Designing a minibinder against a bacterial AMP-binding enzyme

The target is an AMP-binding enzyme from Gammaproteobacteria, possibly just one domain of it. All structures and binding effects here are model predictions, and experiments might show something different.

Target sequence: KIRGFRIELGEIEEQLATCKGVSDAVVIAREEESGDKRLVAYVTPQSGVTLTPSQLREQLSVRLMESMLPSAFVILDAFPLSANGKLDRKAL

Starting design, 66 residues: QKIFEFALEIFKNHAKMPGASMEFQDDNKISLSIKRDKDGKRYLLKIGNEEKRYTKEEVIEILRNQ

Predicted structure:
């Protein structure tokens, strides 16, 4: 976790959760070998909804500045759960 | 170059997850996307305007050699 990014990530997660067809959203900052960081948005669709990463980027771009847009969008039918039934962030 | 290394890492972590669909963008343009087929055996890989289905191992090799 990176100071400042955690607060910013929560705002991006809230905006993603507001996007049409989104059930759940998690944003993770990943560090490249160069030391640069990339934001990855993980999203699950609402039941019976087909989402594409481009639809998410388009919807999010209306609400966020270009610099806040994730560089990667990953859509999964469901998030991985730990043995305790909670979101397994390590598996993302 | 870096986008492909990043995409390889993400793909390897999530390739077998049901419904996996992912898109990676560099410089505000869509540069590649990967979508798992319903049968779970092949992946639709789009780089630029070229789009073709590959096995998991083929996708890994393609991304590694970019």

The binder's first strand pairs with the edge of a target sheet: Ser21, Glu23 and Gln25 form backbone hydrogen bonds with target Ile75, Phe73 and Ser71. Between them, binder Met22 and Phe24 rest on target Val74 and Ala72. The binder's first helix lays Phe6, Ile10 and His14 across the sheet, and the connecting loop reaches target Leu76 and Asp77. Each mutant is compared with the parent sequence, the best design up to that point. Changed residues always belong to the binder.

Mutant 1 has isoleucine in place of Gly19 and glutamine in place of Glu23. The loop glycine grazes target Ile75 and Asp77, while the glutamate lies against target Pro53 and forms a salt bridge with Arg57. The predicted binding outlook is neutral, so the parent sequence stays. Ile19 reaches target Val74 and Leu76, and Gln23 trades the bridge for a hydrogen bond to Ser54. Binder His14 loses its contacts, so gains and losses may cancel.

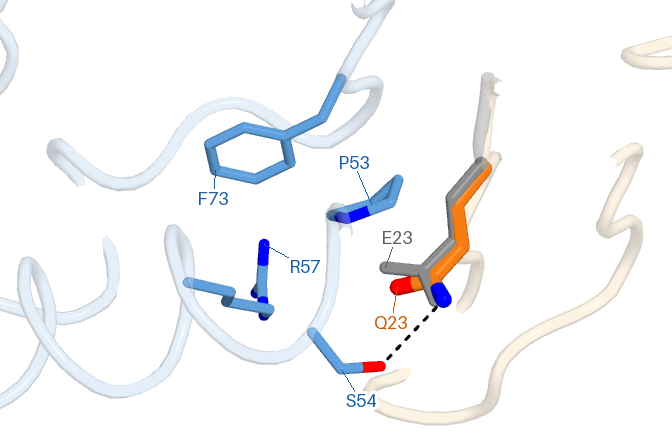
Glutamine in place of Glu23 near target Pro53, Ser54, Arg57 and Phe73, with the old side chain gray, the new one orange and the target blue. In every panel, a dashed line is a polar contact in that particular model; a bond that most other predictions lack is treated as absent in the text.

Mutant 2 has tryptophan in place of Glu23 and leucine in place of Phe24, strand neighbors that touch target Pro53 and Arg57, and Ala72, respectively. It is predicted to bind far more weakly than the parent sequence. Trp23 covers target Pro53 and Phe73 but cannot form the salt bridge, and Leu24 still meets Ala72. This pair alone cannot show which change is responsible.

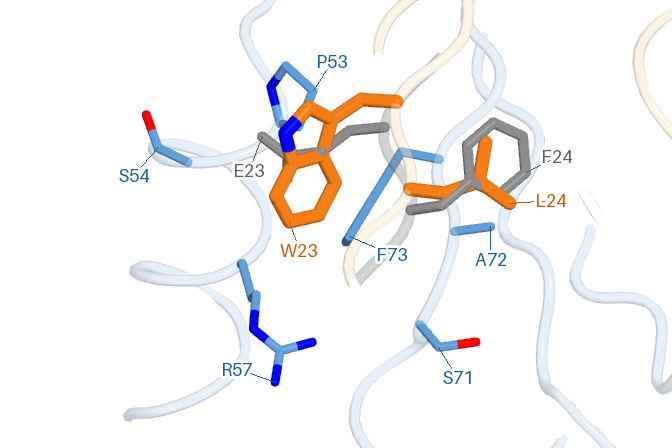
Tryptophan in place of Glu23 and leucine in place of Phe24, near target Pro53, Arg57, Ala72 and Phe73.

Mutant 3 has methionine in place of Phe24, whose ring sits on target Ala72. Its computed binding is judged much worse. Methionine still touches Ala72, but binder Glu23 loses its bridge to target Arg57. A flexible chain probably fills the space over the small alanine less well than a broad, rigid ring.

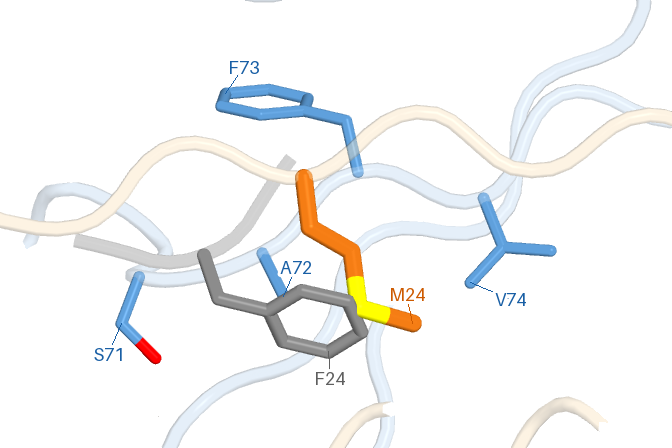
Methionine in place of Phe24, near target Ser71, Ala72, Phe73 and Val74.

Mutant 4 has aspartate in place of Ile3 and valine in place of Met22. The helix isoleucine skims target Arg38, and the methionine presses on Val74. The predicted outlook is strongly negative. No reliable bound arrangement emerges, so contacts cannot explain the loss or assign it to either change.

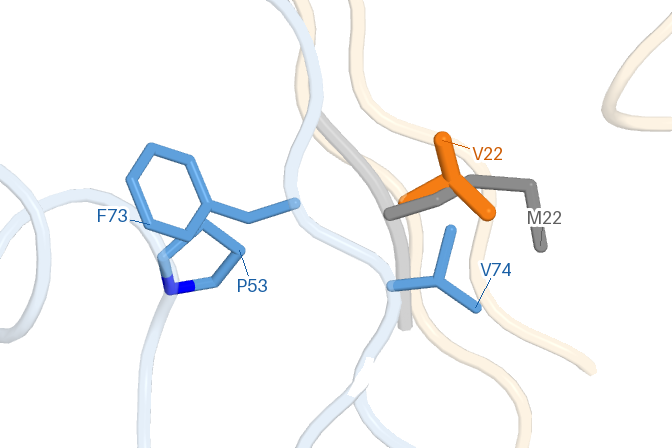
Valine in place of Met22, near target Pro53, Phe73 and Val74.

Mutant 5 has leucine in place of Phe24, over target Ala72, as its only change. Modelled binding is far weaker than that of the parent sequence. Leucine keeps the Ala72 contact, yet the neighboring bridge to target Arg57 disappears again. Hydrophobicity alone seems insufficient here, and this change could account for the result of mutant 2.

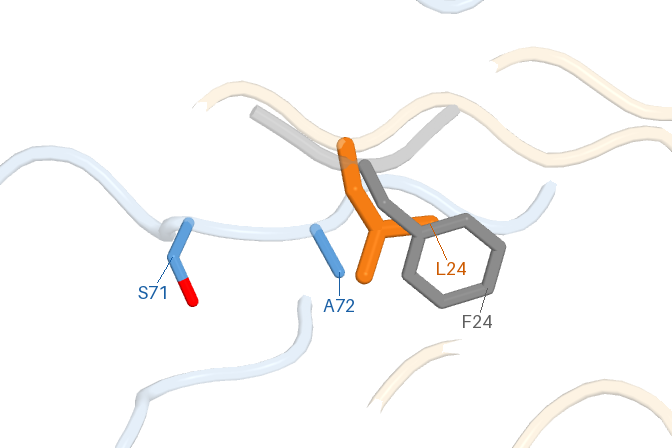
Leucine in place of Phe24, near target Ser71 and Ala72.

Mutant 6 has lysine in place of Glu23, the partner of target Arg57, and arginine in place of Asn28, a loop residue with no lasting target contact. Its predicted binding is worse. Lys23 keeps the contact with target Pro53 and the backbone bond but loses the bridge, and Arg28 also stays clear of the target. A positive charge near Arg57 is a plausible cause, though neither change is tested alone.

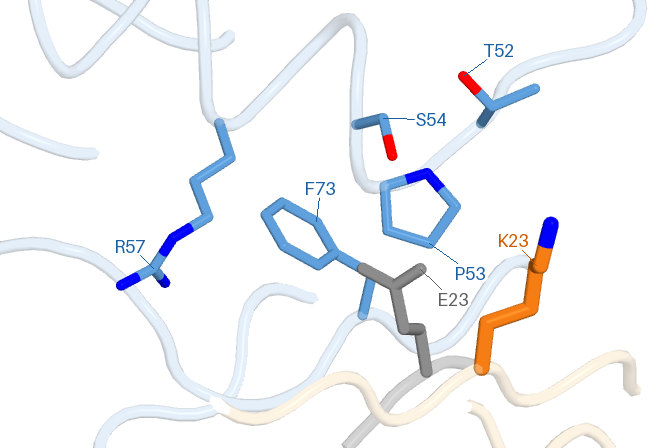
Lysine in place of Glu23, near target Pro53, Ser54, Arg57 and Phe73.

Mutant 7 has isoleucine in place of Phe6, which extends from the helix over target Arg30, Arg38 and Val40. The computed outlook is very unfavorable. Isoleucine reaches only Arg38, and binder Glu23 loses its bridge, although Glu9 gains one with target Arg30. The ring probably matters because its flat face can cover the valine and both arginine side chains at once.

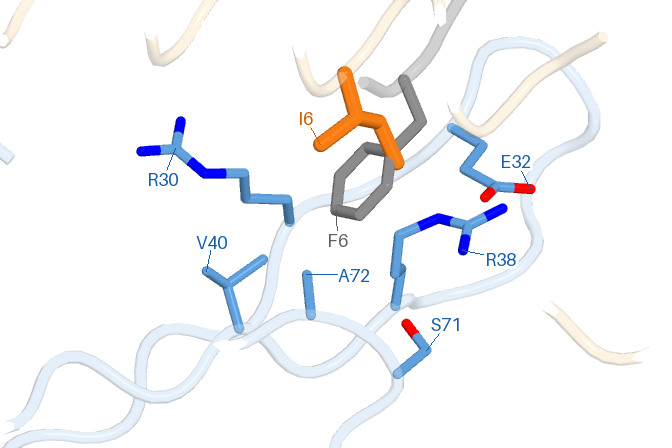
Isoleucine in place of Phe6, near target Arg30, Glu32, Arg38 and Val40.

Mutant 8 has tyrosine in place of Lys2 and histidine in place of Phe24. The lysine brushes target Glu32, Ser34, Asp36 and Arg38, and the phenylalanine covers Ala72. This binder is expected to bind much more weakly. Its placement on the target is too uncertain to read contacts from. A smaller, polar ring at position 24 would fit the earlier losses there, but Tyr2 may contribute.

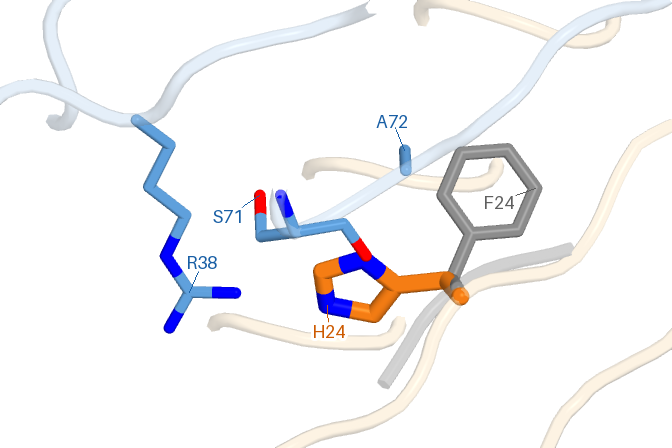
Histidine in place of Phe24, near target Arg38, Ser71 and Ala72.

Mutant 9 has methionine in place of His14, a helix residue that hydrogen-bonds to target Tyr42 and lies against both it and Leu92. Modelled binding is judged worse. Methionine gives up these contacts for target Val74, and the bridge from binder Glu23 is lost too. A long, nonpolar side chain may fit poorly here.

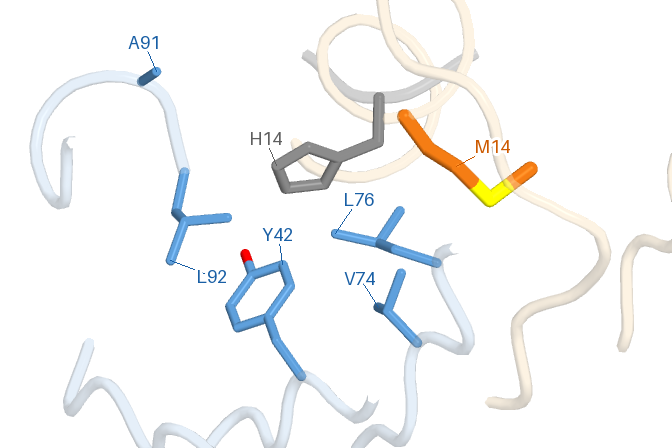
Methionine in place of His14, near target Tyr42, Val74, Leu76 and Leu92.

Mutant 10 has glutamate in place of Ala20, a loop residue in light contact with target Ile75 and Leu76. The predicted outlook is negative. Glu20 gains a backbone hydrogen bond with Ile75 but brings its charge close to target Asp77. Repulsion between the two acids likely outweighs the gain.

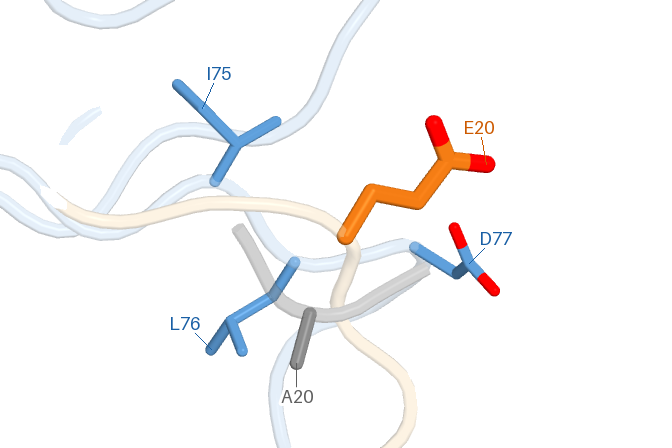
Glutamate in place of Ala20, near target Ile75, Leu76 and Asp77.

Mutant 11 has asparagine in place of His14, the residue touching target Tyr42 and Leu92. It is predicted to bind more strongly and becomes the parent sequence. Like methionine, asparagine exchanges those contacts for target Val74, so the contacts explain little of the gain. It does leave the bridge to target Arg57 intact, perhaps because a small, polar side chain fits with less disturbance.

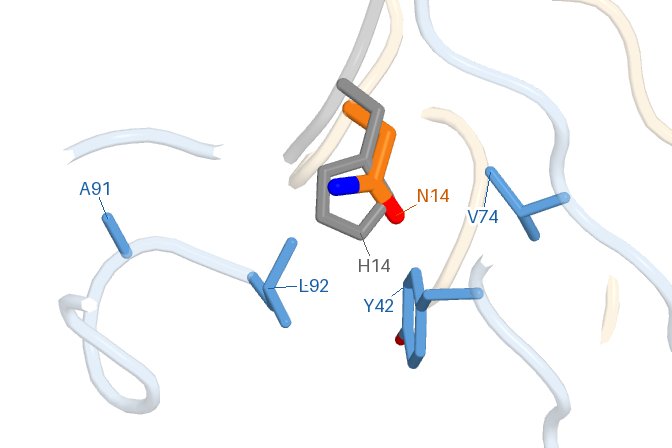
Asparagine in place of His14, near target Tyr42, Val74, Ala91 and Leu92.

Mutant 12 has arginine in place of both Lys2 and Gln25. In the current parent sequence, the lysine forms a salt bridge with target Asp36, and the glutamine holds Ser71 through its backbone. Computed binding is judged better, and both changes carry forward. The arginines preserve these interactions, and Arg25 lies against target Arg57 despite their like charges. Binder Asp26 also gains a bridge to target Arg38. The added contacts may offset the repulsion, but neither change can be credited alone.

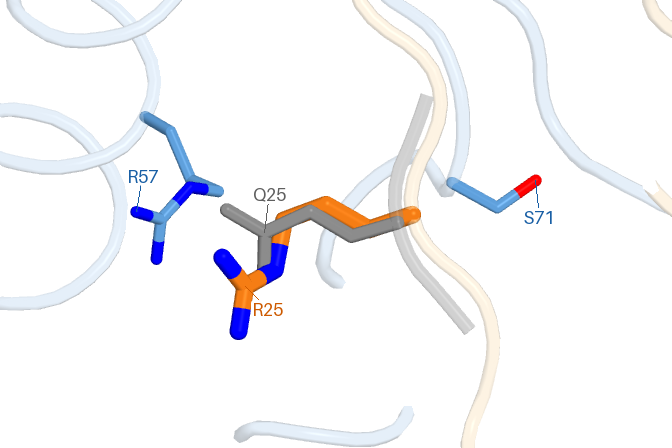
Arginine in place of Gln25, near target Arg57 and Ser71.

Mutant 13 has phenylalanine in place of Ala20, which only grazes target Ile75 and Leu76. The predicted outlook is positive, making this the new parent sequence. The ring settles on target Val74 and Leu76, and binder Ile10 and Phe24 gain contacts, while Arg2, Asn14 and Met17 each lose one. Burying this hydrophobic patch with an uncharged side chain probably explains why phenylalanine fares better than glutamate.

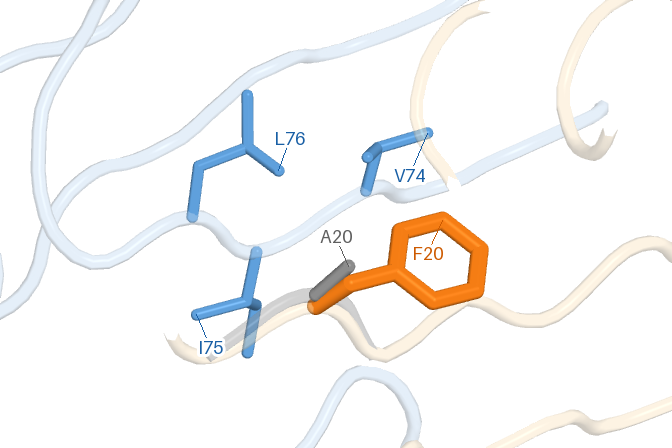
Phenylalanine in place of Ala20, near target Val74, Ile75 and Leu76.

Mutant 14 has histidine in place of Arg25, which lies along target Arg57 and bonds to Ser71 through its backbone. It is expected to bind about as strongly as the parent sequence, which stays. Histidine keeps both contacts and removes the like-charge pairing, but binder Glu23 swaps its bridge for a hydrogen bond to the backbone of target Ser54. These effects may balance.

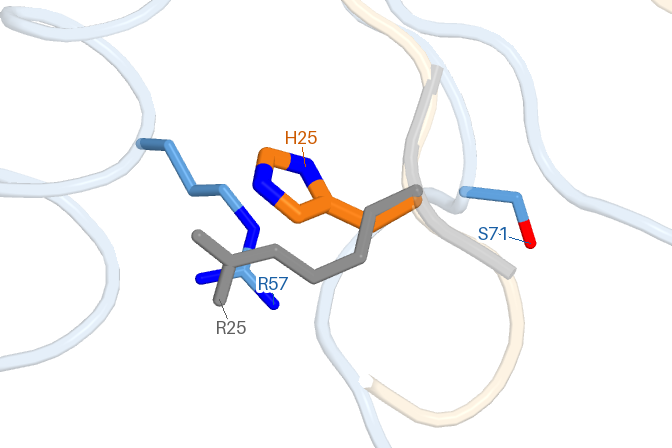
Histidine in place of Arg25, near target Arg57 and Ser71.

Mutant 15 has glutamine in place of Met22, the strand residue resting on target Val74. Its predicted binding is far worse. Glutamine makes only glancing contact with target Pro53, Phe73 and Val74, and the bridges from binder Glu23 and Asp26 both disappear. Although similar in length to methionine, a polar amide probably suits this hydrophobic surface poorly.

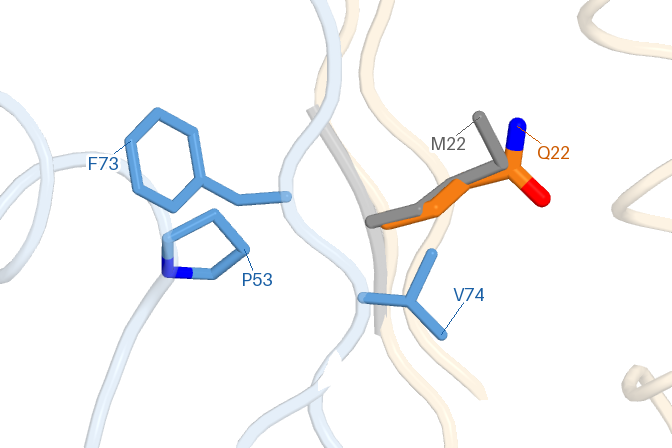
Glutamine in place of Met22, near target Pro53, Phe73 and Val74.

Mutant 16 has tyrosine in place of Glu23, which now touches target Pro53 and Ser54 and bridges to Arg57. The modelled outlook is neutral, and the parent sequence stays. Tyrosine lies against all three residues and keeps the backbone bond to target Phe73, while binder Asn14 gains a hydrogen bond to target Tyr42. Packing can apparently stand in for the salt bridge.

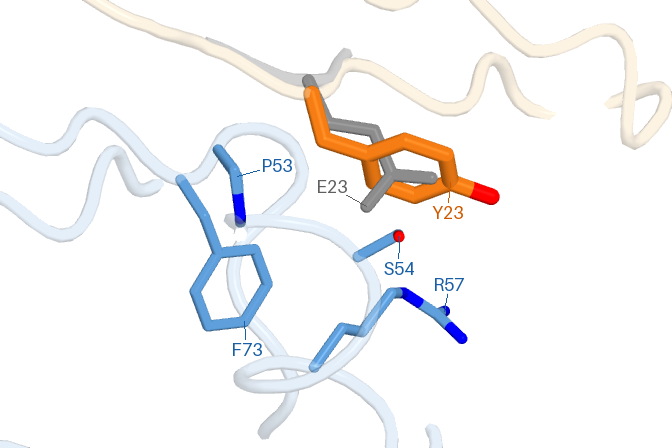
Tyrosine in place of Glu23, near target Pro53, Ser54, Arg57 and Phe73.

The best design overall is mutant 13, which carries Arg2, Asn14, Phe20 and Arg25. Its modelled interface is confident, and it is predicted to bind far better than the starting design.

Final sequence: QRIFEFALEIFKNNAKMPGFSMEFRDDNKISLSIKRDKDGKRYLLKIGNEEKRYTKEEVIEILRNQ

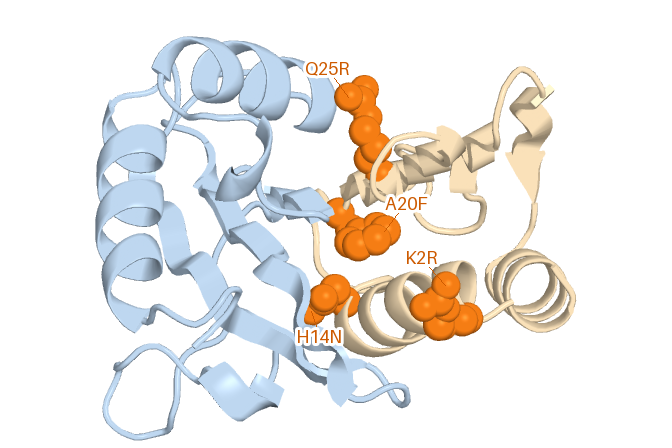
The whole final complex, with the target pale blue, the binder pale orange and side chains that differ from the start as orange spheres.

For this target, the predictions favor a binder strand paired with target Ser71, Phe73 and Ile75, supported by large hydrophobic side chains. On the binder, they favor phenylalanine at 6 over target Arg30, Arg38 and Val40, phenylalanine at 20 on Val74 and Leu76, methionine at 22 on Val74, and phenylalanine at 24 near Arg38, Ser71 and Ala72. Small, polar asparagine is preferred at 14. The positions facing target Arg57 are more tolerant, accepting glutamate or tyrosine at 23 and arginine or histidine at 25. The predictions argue against aliphatic replacements for the rings at 6 and 24, methionine at 14, an acid at 20 beside target Asp77, a polar amide at 22 and, less certainly, a positive charge at 23.